Side-chain swaps in a minibinder against a MarR family regulator

A phenylalanine stood out on the target helix at the binding site, with two valines and acidic side chains toward one end and an arginine and a lysine toward the other. The target was a MarR family DNA-binding transcriptional regulator from Pseudomonadota, possibly a single domain of it, and the binder was a helical miniprotein of 93 residues. All structures and binding effects described here were computed, and none was measured experimentally.

Target sequence: MDYSNTSTALQESGNAATDYDVSAQVGHLLRKAYQRHLAIFGQTIGDPKLTSVQFAVLSASLRLGPSSMSDLGKATAIDAATVRGIIERLRTRELIELTTNLDDRRKSAVVLTDQGRRLVEDTTPAAQRVSDLTMNDLNDVERVAVLFLLRKLCAAESS

Starting binder sequence: SNSQYRSLKFIASAFLETFDPKLWTEEQLEDLVDFVEGLKKVVLKYKDESPEFVKTFIKFMRELIKILKKAGPKYEKYAKKIEKLKEEFLKKI

Predicted structure:
């Protein structure tokens, strides 16, 4: 695989379309790495009904405490429509509840139930193993480096 | 192990060749400090397996400090953070 052929700008060499190798591009590699993570999550998490994004929302809710759907979307990098659907599924499973603010309904907060808190606490060790298994082929120096580089690629923006 | 050392040697060399703090945001420089701290923990974990591993990490930290100090007073706080990590590392080897 020729990693030197990846580019954010067009290069003048031959026919650009036929010289473009999708499998060498960062988007393809990120997709494959994420699919590996999802497969390992499913095999490892121990709760067959719990998806990776559901865990992410529950874990963010535990860390943040009572918080809006918007704040949970930002904390998990999940778009607003998708995070609403996840929250509804978690509410149906009684893992979260929405507080009703009788003075201002626009201030409803997502709150973990006792069952939701226990589920996050019980599954977090498995989620840590998912991270270790996802990076199983990297040595410890490479694990520190790949996390650093991924953070640099994600380029945090001020909000 | 030898794979840890070879990875560090490659990564450190490539990084130092192009590192210019003036092109980095404050957030990225804080992330750099966290990166060095993560590497410190790994080198301490494997310190007895290779003297070259330890020497390479010390050299990496020294070069980062030198580059940050040369870049100007704005970058001195990051050089001091890495100097602290180096001092902690040296006490444990």
């Amino acid at each position: 695989m020729d990693y030197s052929n990846t580019s954010t700008a067009l290069q003048e060499s031959g026919n650009a379309a036929t010289d473009y190798d999708v499998s060498a591009q960062v988007g393809h590699l990120l997709r494959k790495a994420y699919q590996r993570h999802l497969a390992i999550f499913g095999q490892t998490i121990g709760d067959p009904k719990l998806t990776s994004v559901q865990f992410a929302v529950l874990s963010a809710s535990l860390r943040l405490g009572p918080s809006s759907m918007s704040d949970l979307g930002k904390a998990t990098a999940i778009d607003a429509a998708t995070v609403r659907g996840i929250i509804e599924r978690l509410r149906t499973r009684e893992l979260i509840e929405l507080t009703t603010n009788l003075d201002d309904r626009r201030k409803s907060a997502v709150v973990l139930t006792d069952q939701g808190r226990r589920l996050v606490e019980d599954t977090t060790p498995a989620a840590q193993r998912v991270s270790d298994l996802t990076m199983n082929d990297l040595n410890d120096v490479e694990r520190v480096a790949v996390l650093f580089l991924l953070r640099k690629l994600c380029a945090a923006e001020s909000s | 192990s030898n794979s840890q050392y070879r990875s560090l040697k490659f990564i450190a060399s490539a990084f130092l060749e192009t590192f210019d703090p003036k092109l980095w945001t404050e957030e990225q420089l804080e992330d750099l400090v966290d990166f060095v701290e993560g590497l410190k923990k790994v080198v301490l974990k494997y310190k007895d397996e290779s003297p070259e591993f330890v020497k390479t990490f010390i050299k990496f930290m020294r070069e980062l400090i030198k580059i940050l100090k040369k870049a100007g007073p704005k970058y001195e706080k990051y050089a001091k953070k890495i100097e602290k990590l180096k001092e902690e590392f040296l006490k444990k080897i």

In the starting model, binder helix 1 met target Asn139 through Glu142, while helix 2 ran along the target helix from Asp140 past Phe148 to Arg151. Each step applied one or two swaps to the parent, meaning the best design up to that point.

In step 1, once p.Glu27Gln + p.Tyr46Lys was made, the predicted interaction with the target was severely undermined. Binder Tyr46, on helix 2, had rested against target Asp140 and hydrogen-bonded to it, whereas binder Glu27 had only grazed target Ala156. Lysine might have seemed a natural partner for aspartate, but the variant could not be placed reliably on the target, and the loss could not be assigned to either swap.

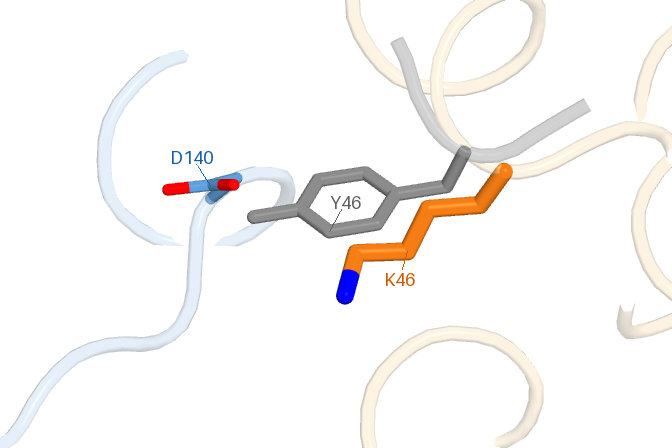
The p.Tyr46Lys swap beside target Asp140, with the old side chain in gray, the new one in orange and the target residue in blue. In every panel, a dashed line is a polar contact in that particular model; the discussion ignores those that don't recur across predictions.

In step 2, predicted affinity for the p.Phe35Leu + p.Tyr46Phe variant went down sharply. Binder Phe35, in the middle of helix 2, had covered target Val144, Ala145 and Phe148. Leucine offered this hydrophobic patch less surface, and phenylalanine at position 46 lacked the hydroxyl needed to bond to target Asp140. Either loss may have mattered, but no dependable model of the complex emerged.

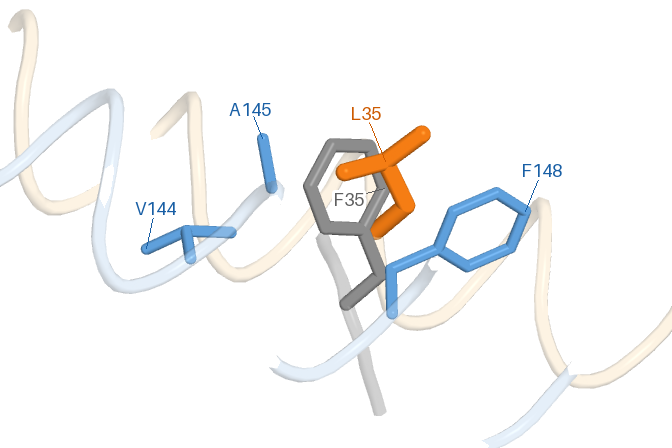
The p.Phe35Leu swap with target Val144, Ala145 and Phe148.

The p.Trp24Thr + p.Leu39Phe variant of step 3 was predicted to lose much of its affinity. Trp24, in a binder loop, had lain against target Phe148 and Lys152, and binder Leu39 against target Val144. Threonine probably could not replace the broad indole ring, and phenylalanine may have crowded helix 2 against the target. The variant's bound position was too uncertain to check either idea.

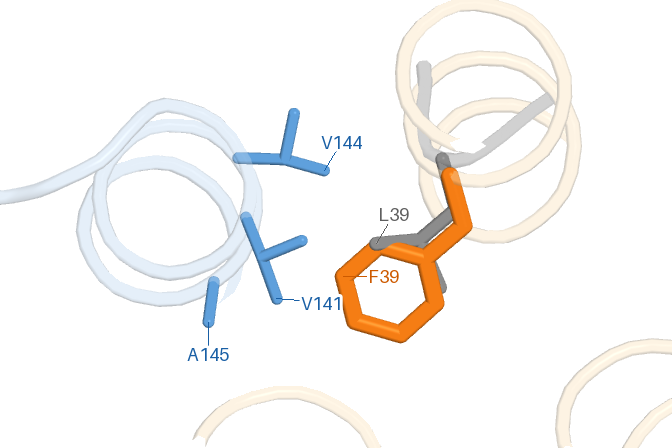
The p.Leu39Phe swap with target Val141, Val144 and Ala145.

Step 4, p.Asp31Gln + p.Val42Lys, left computed affinity greatly diminished versus the parent. Binder Asp31 had touched target Phe148 and formed a salt bridge with Arg151, while binder Val42 had sat against target Asp140 and Val141. The swaps removed a negative charge and put a long, charged side chain in place of a compact nonpolar one. No well-defined complex was obtained, and the starting design remained the parent.

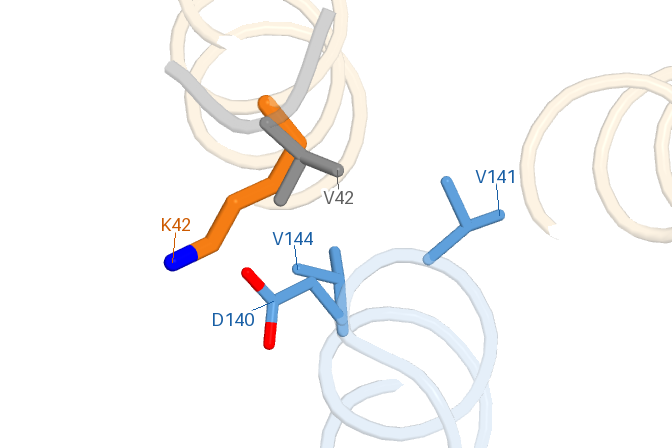
The p.Val42Lys swap with target Asp140, Val141 and Val144.

Step 5, p.Gln4Asn + p.Glu27Gln, was an improvement on the parent in predicted binding. On binder helix 1, Asn4 kept the hydrogen bonds that glutamine had made to the backbone of target Asp140 and Val141, but it leaned on Asn139 and Val141 instead of Asn139 and Asp140. Binder Gln27 made no persistent contact. The shorter amide may have fitted the start of the target helix more closely, although the charge removed at position 27 could also have contributed. Both swaps were carried forward.

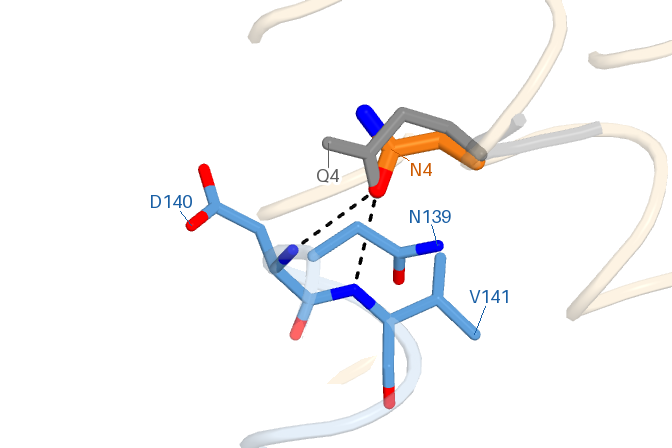
The p.Gln4Asn swap with target Asn139, Asp140 and Val141.

When the binder was given p.Ser3Lys in step 6, it was expected to bind the target far worse. Both serine and lysine at this helix 1 position made a backbone hydrogen bond to target Asn139, so the contacts did not explain the result. One possibility was that serine, which generally suits the beginning of a helix, helped to organize this end of the binder. Ser3 was kept.

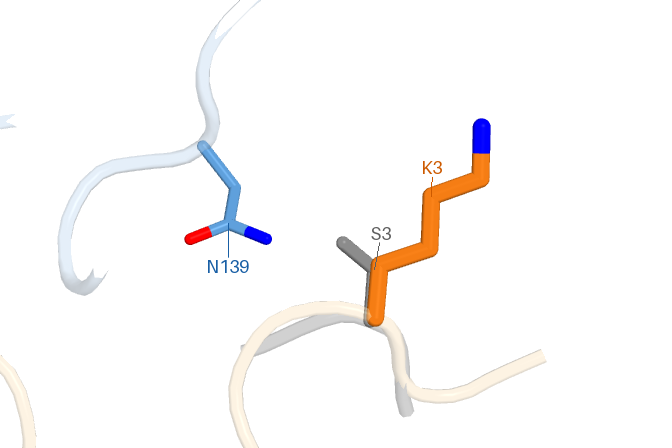
The p.Ser3Lys swap with target Asn139.

Once p.Tyr46Met was made in step 7, the modelled interaction was weakened. Binder Met46 still lay against target Asp140, but the hydrogen bond formed by tyrosine was gone. Because this swap was made alone, it suggested that the carboxylate was better served by a hydrogen-bond donor on a rigid ring than by nonpolar contact only. The parent retained Tyr46.

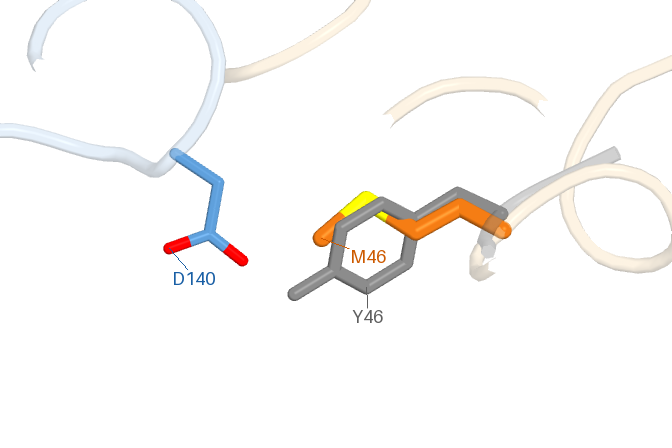
The p.Tyr46Met swap with target Asp140.

In step 8, predicted affinity for the p.Leu32Arg + p.Tyr46His variant fell steeply. Binder Arg32 kept the contact that leucine had made with target Phe148 but brought a positive charge close to Lys152. Binder His46 hydrogen-bonded to target Asp140 without resting against it as tyrosine had. Elsewhere, binder Trp24 lost its hold on target Phe148 and Lys152, and binder Asp31 left Phe148. New contacts from binder Asn2 to target Asn139 and from binder Ile11 to target Ala145 did not compensate. Charge repulsion and looser packing were plausible causes, and neither swap was kept.

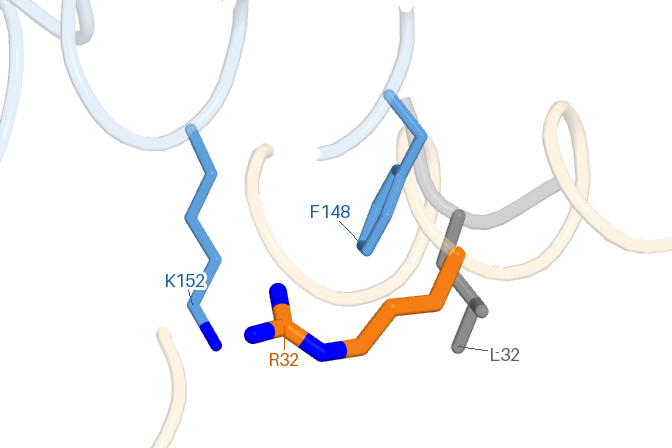
The p.Leu32Arg swap with target Phe148 and Lys152.

The p.Asp31Leu variant of step 9 was predicted to gain affinity. In the parent, binder Asp31 had touched only target Phe148, without the salt bridge seen in the starting model. Leu31 nestled against target Phe148, Arg151 and Lys152, and nearby on helix 2, binder Gln27 reached target Ala155 and binder Gln28 reached target Lys152. Arginine and lysine carry their charges on long hydrocarbon stems, which together with the phenyl ring probably made a surface suited to a nonpolar partner. This variant became the parent.

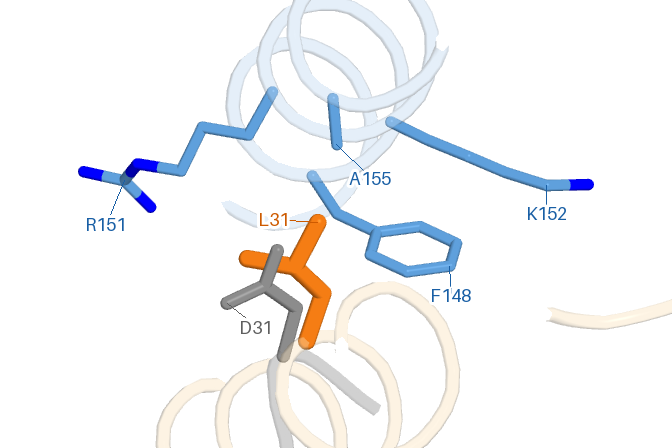
The p.Asp31Leu swap with target Phe148, Arg151, Lys152 and Ala155.

Step 10, p.Gln28Phe + p.Val42Arg, left predicted affinity far below that of the parent. Binder Gln28 had touched target Lys152, and binder Val42 had touched target Asp140 and Val141, but the variant had no trustworthy bound arrangement. As in step 4, a long basic residue at position 42 accompanied a large loss. This hinted that the position needed a compact side chain despite the neighboring acid, although a second swap was present on both occasions.

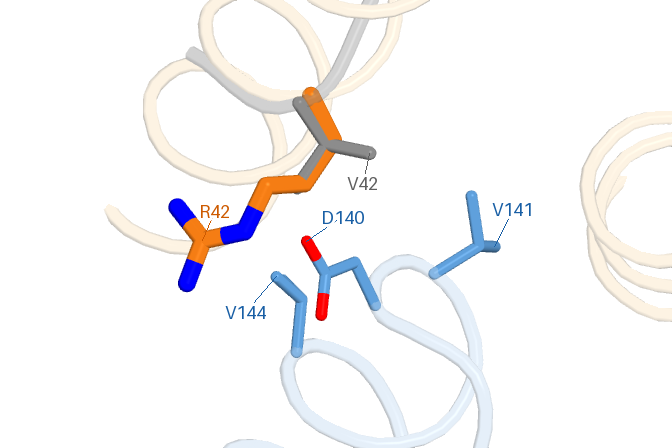
The p.Val42Arg swap with target Asp140, Val141 and Val144.

Step 11, p.Phe57Leu + p.Lys91Ala, amounted to essentially no change from the parent in predicted binding. Neither position 57 on binder helix 3 nor position 91 on helix 4 engaged the target consistently, before or after the swaps, which probably explained the tolerance. The swaps were not carried forward.

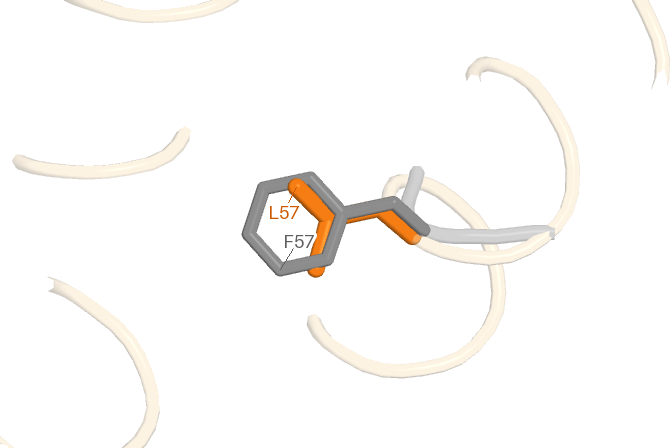
The p.Phe57Leu swap, with no target residue near enough to be drawn.

Given p.Asn4Asp + p.Phe53Tyr in step 12, the binder was expected to bind the target less well. Binder Asp4 still touched target Asn139 and Val141 and bonded to the Asp140 backbone, but it lost the hydrogen bond to the Val141 backbone and set a negative charge near that of Asp140. On binder helix 3, Tyr53 only brushed target Val141, against which phenylalanine had rested. Either change could have accounted for the decline, and both were dropped.

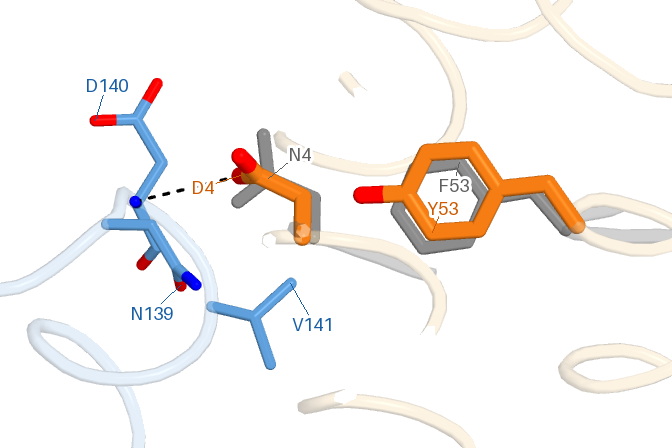
The p.Asn4Asp + p.Phe53Tyr swaps with target Asn139, Asp140 and Val141.

Once p.Gln27Glu + p.Leu31Asp was made in step 13, the predicted interaction was undermined. With these starting residues restored, binder position 27 lost target Ala155, position 31 kept only target Phe148, and binder Gln28 no longer met target Lys152. The contacts gained in step 9 were thus undone, supporting the inference that this basic stretch of the target was better matched by packing than by added acids. The parent was unchanged.

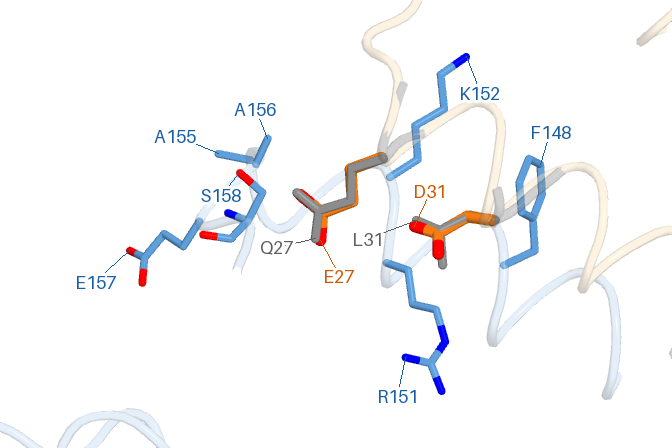
The p.Gln27Glu + p.Leu31Asp swaps with target residues including Phe148, Arg151, Lys152, Ala155 and Ala156.

In step 14, predicted affinity for the p.Leu31Ile variant stayed about the same. Binder Ile31 lay against target Phe148 and Arg151 but not Lys152, while binder Leu32 gained contact with Phe148. The position appeared to depend more on nonpolar bulk than on exact branching. Leucine stayed in the parent.

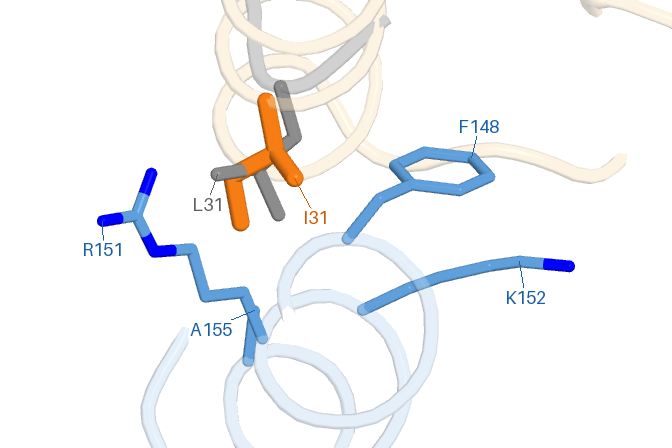
The p.Leu31Ile swap with target Phe148, Arg151, Lys152 and Ala155.

The p.Leu8Val + p.Leu31Gln variant of step 15 was predicted to lose a great deal of affinity. On binder helix 1, Leu8 had sat against target Val141, which the shorter valine scarcely reached. Binder Gln31 kept target Phe148 and Arg151 and lost Lys152, just as the tolerated isoleucine had, so that missing contact alone was an unlikely explanation. The polarity of glutamine, poorer coverage of Val141, or both may have been responsible, and the swaps were discarded.

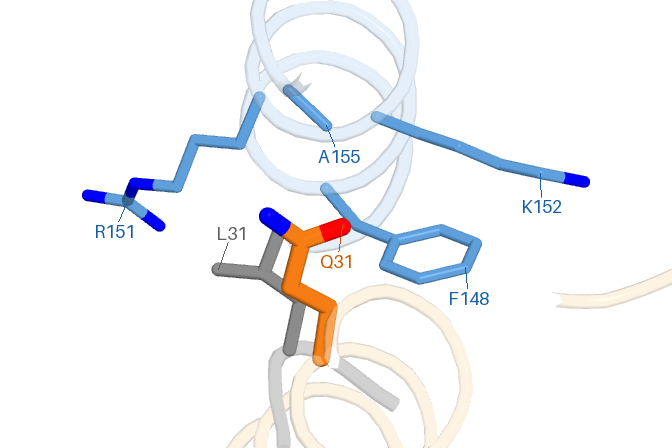
The p.Leu31Gln swap with target Phe148, Arg151, Lys152 and Ala155.

The best design overall was the parent established in step 9, which differed from the start by p.Gln4Asn + p.Glu27Gln + p.Asp31Leu. Its predicted binding was far better than that of the starting design, and its interface was modelled with confidence.

Final binder sequence: SNSNYRSLKFIASAFLETFDPKLWTEQQLELLVDFVEGLKKVVLKYKDESPEFVKTFIKFMRELIKILKKAGPKYEKYAKKIEKLKEEFLKKI

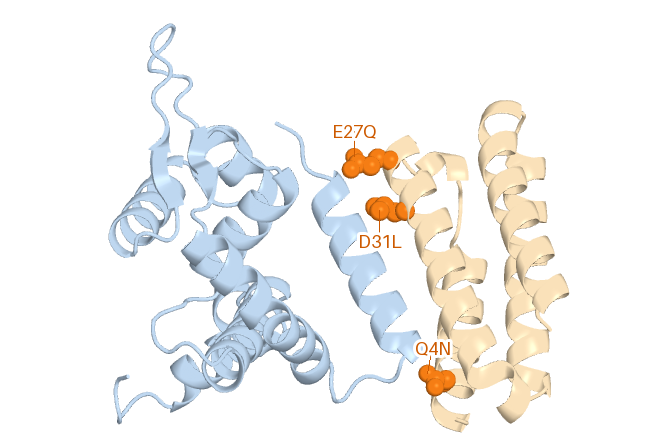
The whole final complex, with the target in pale blue, the binder in pale orange and the side chains that differ from the start as orange spheres.

At the acidic end of the site, target Asn139 to Glu142, the predictions favored small, neutral, polar binder residues. Serine was preferred to lysine at position 3, Asn4 bonded to the target backbone, and Ser7, which was never varied, bonded to Asn139 and Glu142. Target Asp140 was best served by binder Tyr46, which supplied both a hydrogen bond and packing, beside an untested salt bridge from binder Lys45. The favored design covered target Val141 with the nonpolar Leu8, Val42 and Phe53, and the patch of Val144, Ala145 and Phe148 with Phe15, Trp24, Phe35 and Leu39. At the basic end, the predictions favored leucine or isoleucine at binder position 31, against target Phe148 and Arg151, with neutral glutamines at positions 27 and 28.

Single swaps argued against lysine at binder position 3, aspartate at 31 and methionine at 46. Paired swaps argued, less certainly, against long basic residues at 42, an acid at 4 near target Asp140, a base at 32 near target Lys152, smaller side chains at 8, 24 and 35, and larger ones at 39 and 53. Overall, the predictions favored close nonpolar packing and neutral hydrogen-bonding groups over adding an opposite charge for each charge on the target.